# Minibinder substitutions against an Oribacterium pRiA4b Orf3-like protein

The target was a plasmid pRiA4b Orf3-like domain-containing protein, possibly a single domain of it, from an unclassified Oribacterium.

Target sequence: MKYHFKAGQKDIILDEETATFEELGYEILKAFNIYPSNMFEFEFEDGEFTSSTDFPGTSDDDGQVAIASKIKDKGLKPGDQFMFMYDYSNEWTRTVKFIKFE

Its site combined acidic residues (Glu41, Glu43, Glu45, Asp46, Glu91), aromatic residues (Phe49, Phe55, Tyr88) and the polar loop residues Ser89 and Asn90. An 81-residue minibinder faced it with two helices.

Starting design: SREAQIKELEGAIKRSKGKLGRLKAYLALLYIRLFELKKEGGPNSEEEIKEVESQIEKVIARYNIVKSEKERAIVKRDELQ

Backbone model:
């Protein structure tokens, strides 16, 4: 199966078996024609987050999930939303919605 | 309901605490970068230093906004109890 995500108005399709949050992050930037020269993160409603960098002093207890983690391990359901943020200094953000499996 | 509102506020407080930690950690990385730029003194160092200082200012501003949002959420949660 494949994930169908919507980031803002852009549709992103990823393979369920292999897709990672890292891949999703780069695909979002690609869809918006943004060259990936800065860090990005996803922030979820449960307080977990992923980031393209490892922050000093953070751990699984701080809610950091590895950016290379597979999306399927997060247990998302259709309708779930989470935040994508690119560039901590300028904060380019988009809501990401899991639309459906395809 | 009051219970649902409290739960939503507790979630927002938790996310704000995590964001503050990440902003503080990122700020530390920017200061390390700034130190390295000032130490090396390359031909473009003045412009690069200016850019990193601008980034530091923006991150500090964002940190204070998130901190204020967290403090407001704590007050609202406490008022509902």
């Amino acid at each position: 199966m494949k994930y169908h995500f919507k980031a803002g108005q852009k549709d992103i399709i990823l393979d369920e078996e292999t897709a990672t949050f890292e891949e999703l992050g780069y695909e979002i930037l690609k869809a918006f024609n943004i060259y990936p020269s800065n860090m990005f993160e996803f922030e979820f409603e449960d307080g977990e987050f992923t980031s393209s960098t490892d922050f000093p002093g953070t751990s699984d207890d701080d809610g950091q999930v590895a950016i290379a983690s597979k999306i399927k391990d997060k247990g998302l359901k259709p309708g779930d939303q989470f935040m994508f943020m690119y560039d901590y200094s300028n904060e380019w953000t988009r809501t990401v919605k899991f639309i459906k499996f395809e | 309901s009051r219970e649902a509102q409290i739960k939503e506020l507790e979630g927002a407080i938790k996310r704000s605490k995590g964001k503050l930690g990440r902003l503080k950690a990122y700020l530390a990385l920017l200061y390390i970068r700034l130190f390295e730029l000032k130490k090396e003194g390359g031909p473009n160092s003045e412009e690069e230093i200016k850019e990193v200082e601008s980034q530091i200012e923006k991150v500090i501003a964002r940190y204070n906004i998130v901190k204020s949002e967290k403090e407001r959420a704590i007050v609202k949660r406490d008022e509902l109890q």

All structures and binding effects here were computed, and none was measured. Each trial modified the template, meaning the best design so far. Substitutions always refer to the binder.

## Trial 1

The substitution p.Leu23Tyr replaced a helix 1 leucine that grazed target Tyr88. The variant was predicted to bind about as well as the template and was not kept. The tyrosine lay against target Glu91 and hydrogen-bonded to it, perhaps merely replacing a bond to water.

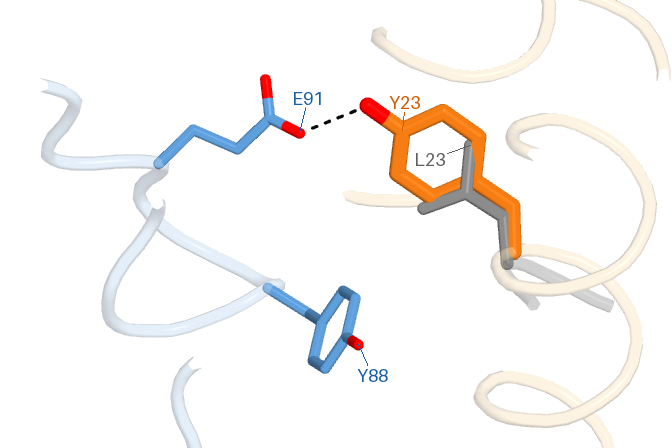
The p.Leu23Tyr site with target Tyr88 and Glu91, showing the old side chain in gray, the new in orange and target residues in blue. Dashes in these pictures mark polar contacts in a single prediction; the discussion ignores those that don't recur across predictions.

## Trial 2

This trial paired p.Lys19Arg in helix 1 with p.Arg62Asn in helix 2. Both old residues formed salt bridges to target Glu91, and the lysine also to Glu41. The pair's predicted affinity exceeded the template's, making it the new template.

Binder Arg19 now paired with target Glu43, while binder Asn62 hydrogen-bonded to target Glu91 and the backbone of Tyr88 and Ser89. A short amide may suit this loop, though neither substitution was tested alone.

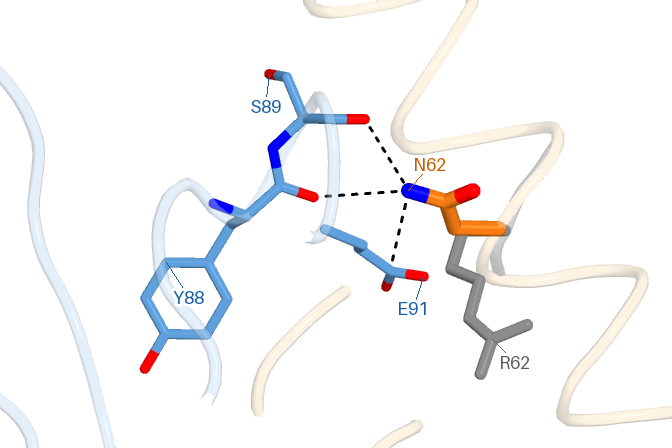
The p.Arg62Asn site with target Tyr88, Ser89 and Glu91.

## Trial 3

In helix 1, p.Gly11Leu replaced a glycine with no lasting target contact. The variant was predicted to bind more strongly and became the template. The leucine only brushed target Glu45 and Asp46, so the gain may reflect a steadier helix, since leucine favors helices far more than glycine does.

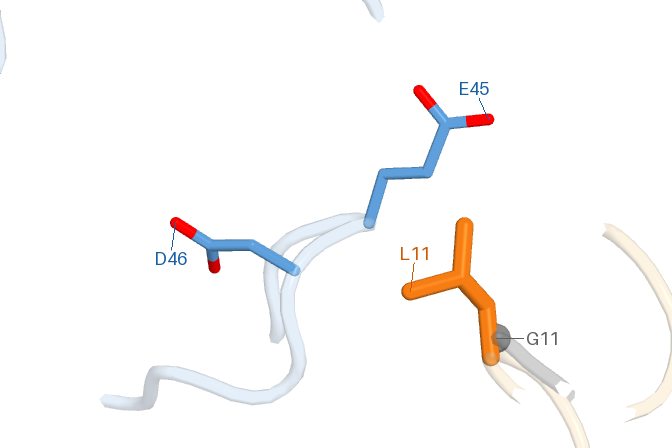
The p.Gly11Leu site with target Glu45 and Asp46.

## Trial 4

Here p.Arg15Asn accompanied p.Lys58His. The helix 1 arginine lay along target Glu43 and Glu45, hydrogen-bonding to the latter's backbone; the helix 2 lysine rested against target Ser89 and hydrogen-bonded to Asn90. This binder was expected to bind far less avidly than the template and was dropped. It could not be placed reliably, possibly because both replacements sacrificed reach and positive charge.

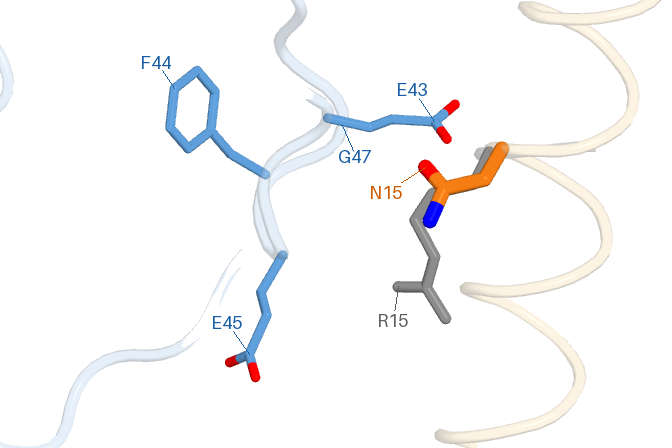
The p.Arg15Asn site with target Glu43, Phe44, Glu45 and Gly47.

## Trial 5

The helix 1 substitutions p.Leu11Val and p.Leu30Met replaced leucines lightly touching target Glu45 and Asp46, and target Ser89, respectively. The modelled variant looked like a worse binder than the template and was discarded. The valine grazed only target Glu45, and the methionine held no contact. Valine's poorer fit in helices may have mattered more than these faint contacts.

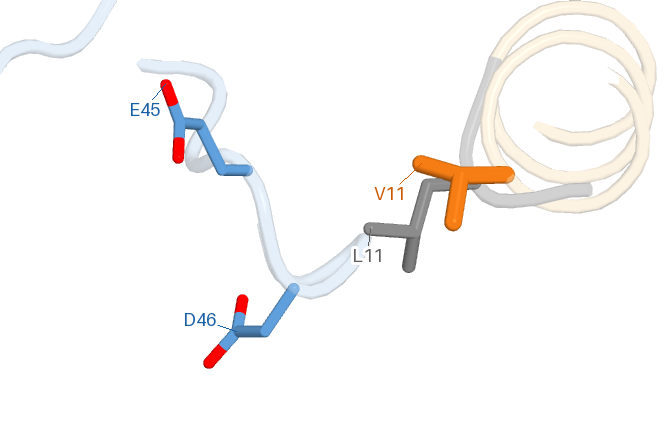
The p.Leu11Val site with target Glu45 and Asp46.

## Trial 6

This trial combined p.Leu11Ile, beside target Glu45 and Asp46, with p.Lys14Ala, where the helix 1 lysine hydrogen-bonded to the backbone of target Asp46. The variant was predicted to bind far less avidly, so the template stayed. No dependable complex emerged. Alanine cannot make that side-chain bond, and isoleucine, branched like valine, may have strained the helix.

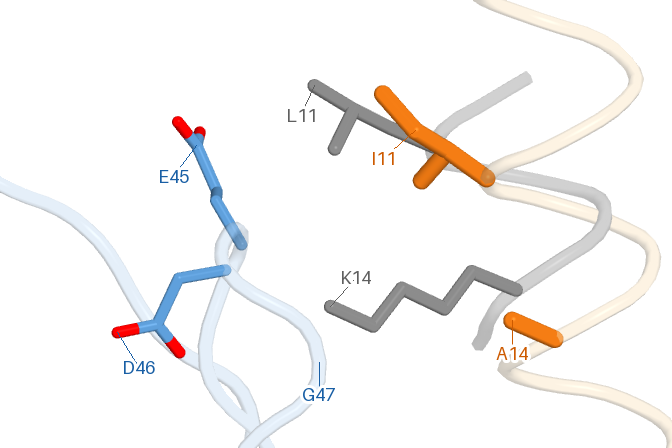
The p.Lys14Ala and p.Leu11Ile sites with target Glu45, Asp46 and Gly47.

## Trial 7

In helix 1, p.Ser16Ala changed a serine without regular target contact, and p.Ala25Gly an alanine nestled against target Phe55. Predicted affinity roughly equalled that of the template, which was retained. The alanine at binder position 16 stayed clear, while the glycine skimmed target Phe55 and Pro56. The lost methyl group apparently contributed little, unless its partner substitution compensated.

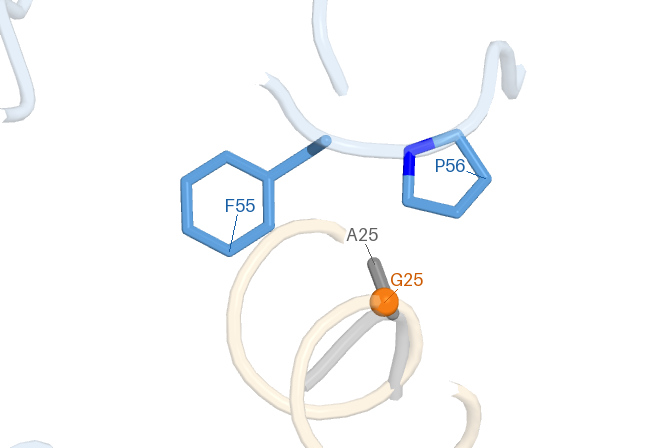
The p.Ala25Gly site with target Phe55 and Pro56.

## Trial 8

The substitutions were p.Arg22Gln and p.Lys58Glu. The helix 1 arginine lay against target Phe49 and Phe55 and formed salt bridges with Glu41 and Glu43; the lysine met target Ser89 and Asn90. The variant was computed to bind much less strongly and was dropped. Its placement was uncertain, plausibly because it lost salt bridges and brought negative charge to an acidic surface.

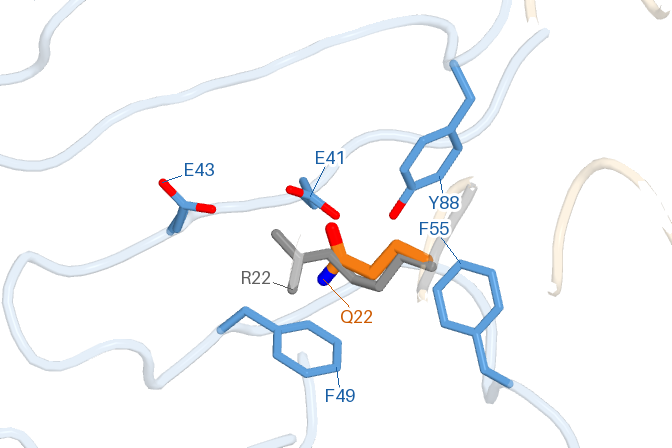
The p.Arg22Gln variant laid onto the earlier design's pose, with target Glu41, Glu43, Phe49, Phe55 and Tyr88.

## Trial 9

Here p.Arg19Pro replaced a salt-bridge partner of target Glu43, and p.Lys58Pro the hydrogen-bond donor to target Asn90. This binder was expected to bind far less avidly than the template and was set aside. No credible arrangement was found. Besides removing those interactions, proline lacks a backbone amide hydrogen and may have distorted both helices.

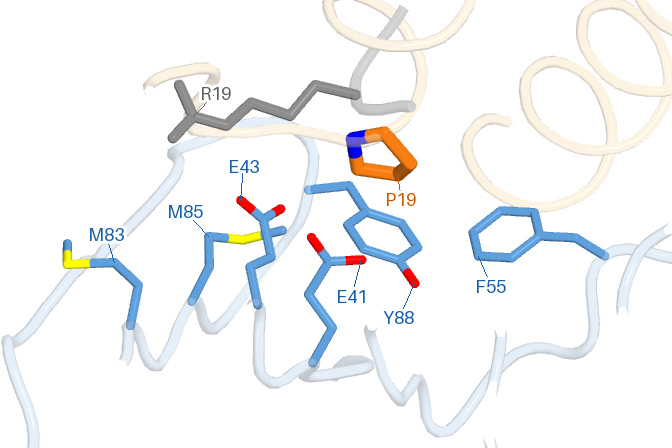
The p.Arg19Pro site with target Glu41, Glu43, Phe55, Met83, Met85 and Tyr88.

## Trial 10

This trial joined p.Arg19Gln, at the salt bridge to target Glu43, with p.Ala25Leu, at the contact with target Phe55. The variant looked like a far worse binder in the prediction and was not kept. Its position on the target was unresolved. Lost charge, added bulk or both could have been responsible.

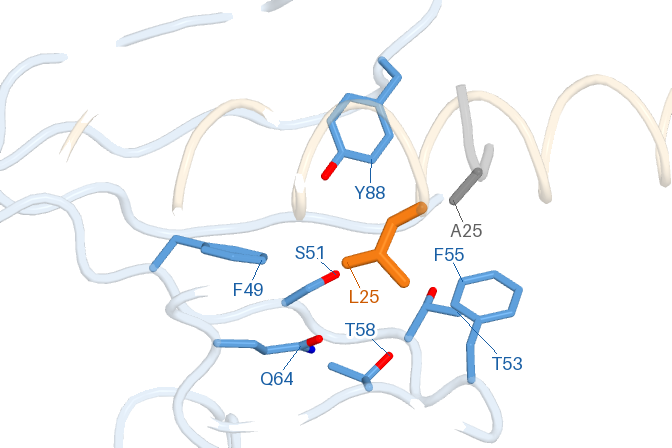
The p.Ala25Leu site with target Phe49, Ser51, Thr53, Phe55, Thr58, Gln64 and Tyr88.

## Trial 11

The substitutions p.Arg15Ile and p.Arg22Tyr replaced arginines that contacted target Glu43 and Glu45, and target Glu41, Glu43, Phe49 and Phe55, respectively. The variant was predicted to bind far less avidly, leaving the template unchanged. No trustworthy complex formed in the model. Tyrosine might suit aromatic neighbors, but neither replacement could balance the glutamates' charge.

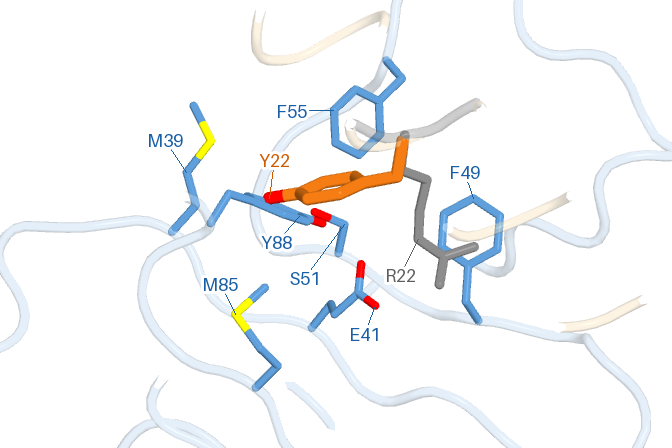
The p.Arg22Tyr variant laid onto the earlier design's pose, with target Met39, Glu41, Phe49, Ser51, Phe55, Met85 and Tyr88.

## Trial 12

Here p.Leu23Tyr returned with p.Ile32Val in helix 1. The leucine grazed target Tyr88 and Glu91; the isoleucine had no persistent target contact. Predicted affinity about matched the template's, and neither substitution was kept.

The tyrosine leaned against both target residues and hydrogen-bonded to Glu91, while the valine stayed clear. Binder Gln55 gained a backbone hydrogen bond with target Ser89, but binder Asn62 lost its bond to target Glu91, suggesting an even trade.

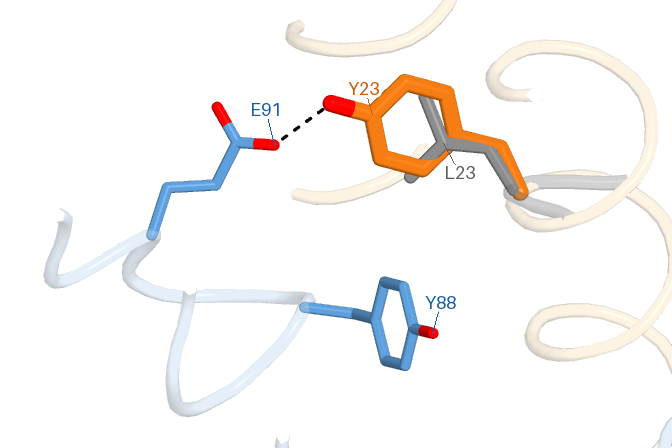
The p.Leu23Tyr site with target Tyr88 and Glu91.

## Trial 13

The substitution p.Lys14Arg changed the hydrogen-bond donor to the backbone of target Asp46. The variant was computed to bind about as strongly, and the template stood. Arginine preserved the bond and added contact with target Gly47, suggesting that either long, basic side chain could serve.

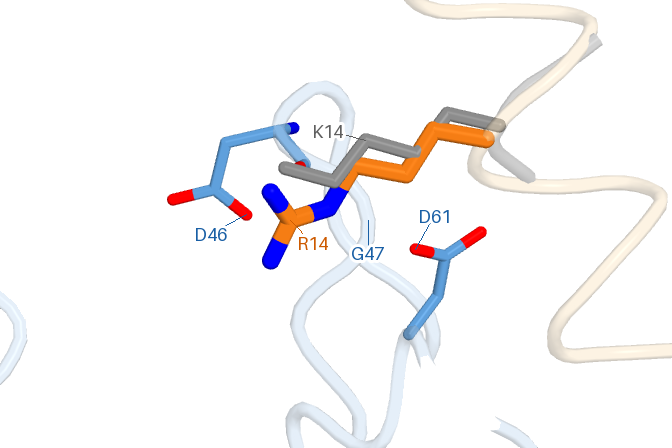
The p.Lys14Arg site with target Asp46, Gly47 and Asp61.

## Trial 14

This trial applied p.Lys58Glu alone to the lysine contacting target Ser89 and Asn90. The binder was expected to bind far less avidly than the template and was discarded. It had no reliable docked position, perhaps because glutamate cannot donate lysine's hydrogen bond and repels an acidic target. This substitution could by itself account for trial 8.

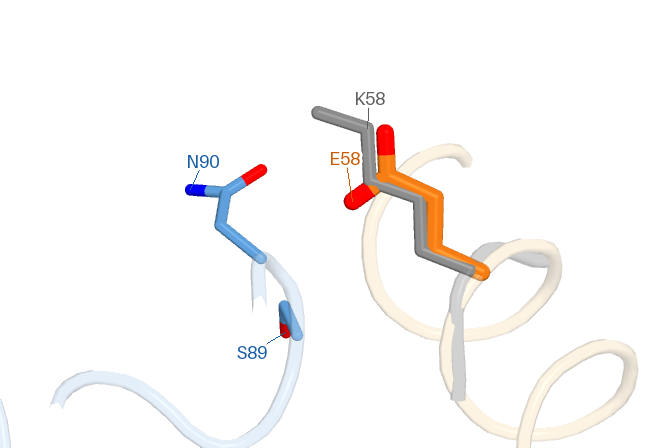
The p.Lys58Glu site with target Ser89 and Asn90.

## Trial 15

In helix 2, p.Val59Thr replaced a valine resting against target Ser89, and p.Val66Ala one without sustained target contact. The modelled variant looked like a better binder and became the template. The threonine brushed target Tyr88 and Ser89, the alanine stayed clear, and binder Asn62 lost its hydrogen bond to target Glu91. These contacts did not explain the gain.

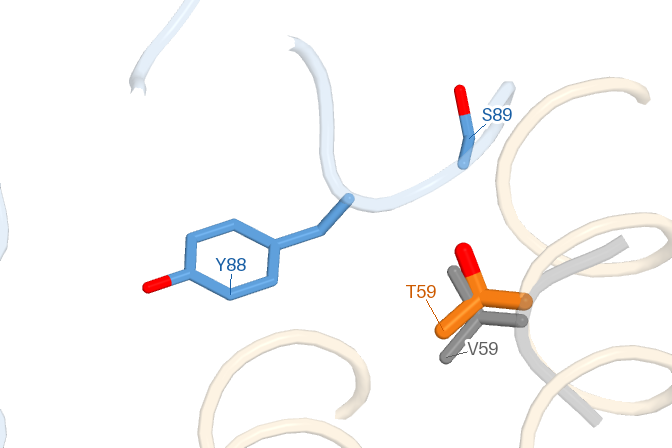
The p.Val59Thr site with target Tyr88 and Ser89.

## Trial 16

Here p.Leu11Gln altered the light contact with target Glu45 and Asp46, while p.Arg22Ile replaced the arginine spanning target Glu41, Glu43, Phe49 and Phe55. The variant was predicted to bind far less avidly than the template and was dropped. It could not be positioned convincingly. Lost salt bridges were a plausible cause, though neither substitution was isolated.

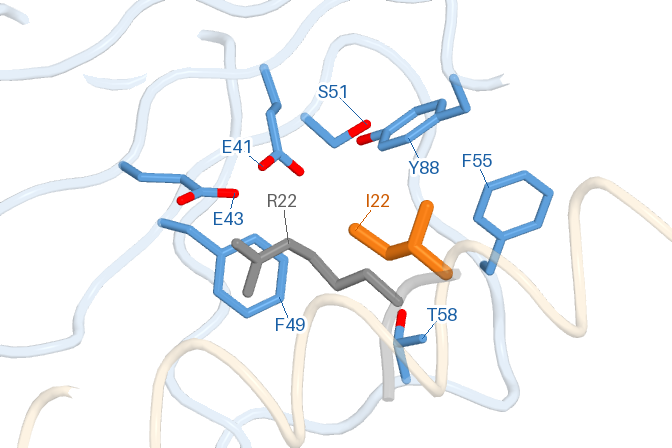
The p.Arg22Ile site with target Glu41, Glu43, Phe49, Ser51, Phe55, Thr58 and Tyr88.

## Trial 17

In helix 1, p.Lys17Phe replaced a lysine grazing target Asp60, and p.Ala25Leu the alanine against target Phe55. Predicted affinity trailed far behind that of the template, which was retained. The phenylalanine held no contact, while the leucine still met target Phe55. Together with trial 10, this hinted at limited room there, although lost positive charge could also explain both results.

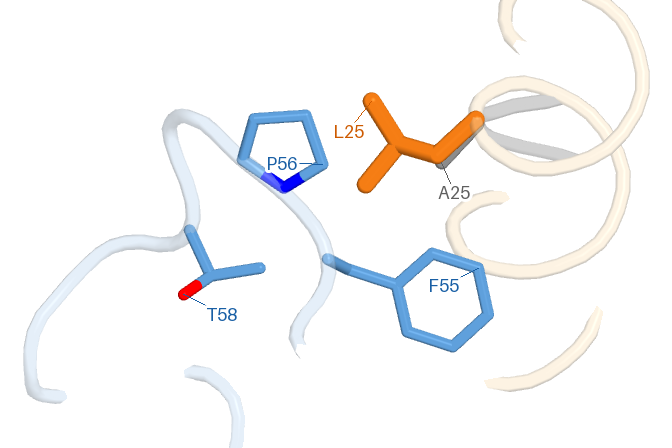
The p.Ala25Leu site with target Phe55, Pro56 and Thr58.

## Final design

The best design came from trial 15 and carried p.Gly11Leu, p.Lys19Arg, p.Val59Thr, p.Arg62Asn and p.Val66Ala. It was predicted to bind far better than the starting design, with a confidently modelled interface.

Final sequence: SREAQIKELELAIKRSKGRLGRLKAYLALLYIRLFELKKEGGPNSEEEIKEVESQIEKTIANYNIAKSEKERAIVKRDELQ

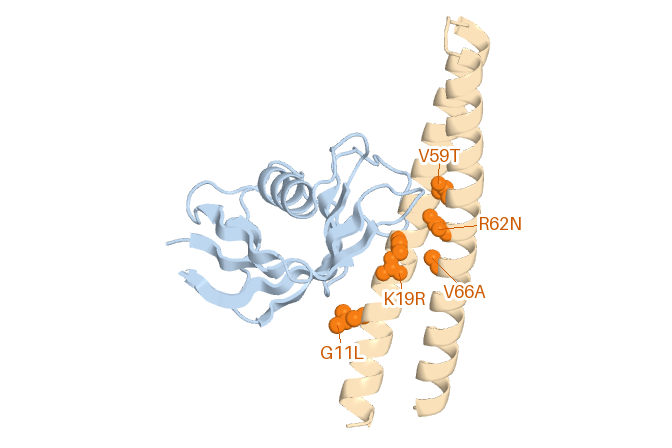
The final complex, with the target pale blue, the binder pale orange and side chains differing from the start as orange spheres.

## What the target wanted from a binder

The predictions favored long, basic side chains along binder helix 1: lysine or arginine at 14 for the target Asp46 backbone, and arginines at 15, 19 and 22 for target Glu41, Glu43 and Glu45. Binder Arg22 also covered target Phe49 and Phe55. Leucine was preferred to glycine at binder position 11, and a small residue suited position 25. Binder Leu23 and Tyr26 met target Tyr88, and tyrosine at 23 offered no predicted advantage.

On helix 2, the favored design addressed the target's Tyr88–Glu91 loop through binder Gln55, Lys58 and Asn62, alongside Thr59 and Ala66. The clearest thing to avoid was glutamate at binder position 58. Predictions for paired substitutions also argued against removing the basic residues on the contact face of helix 1, adding bulk at position 25 and placing prolines within the helices.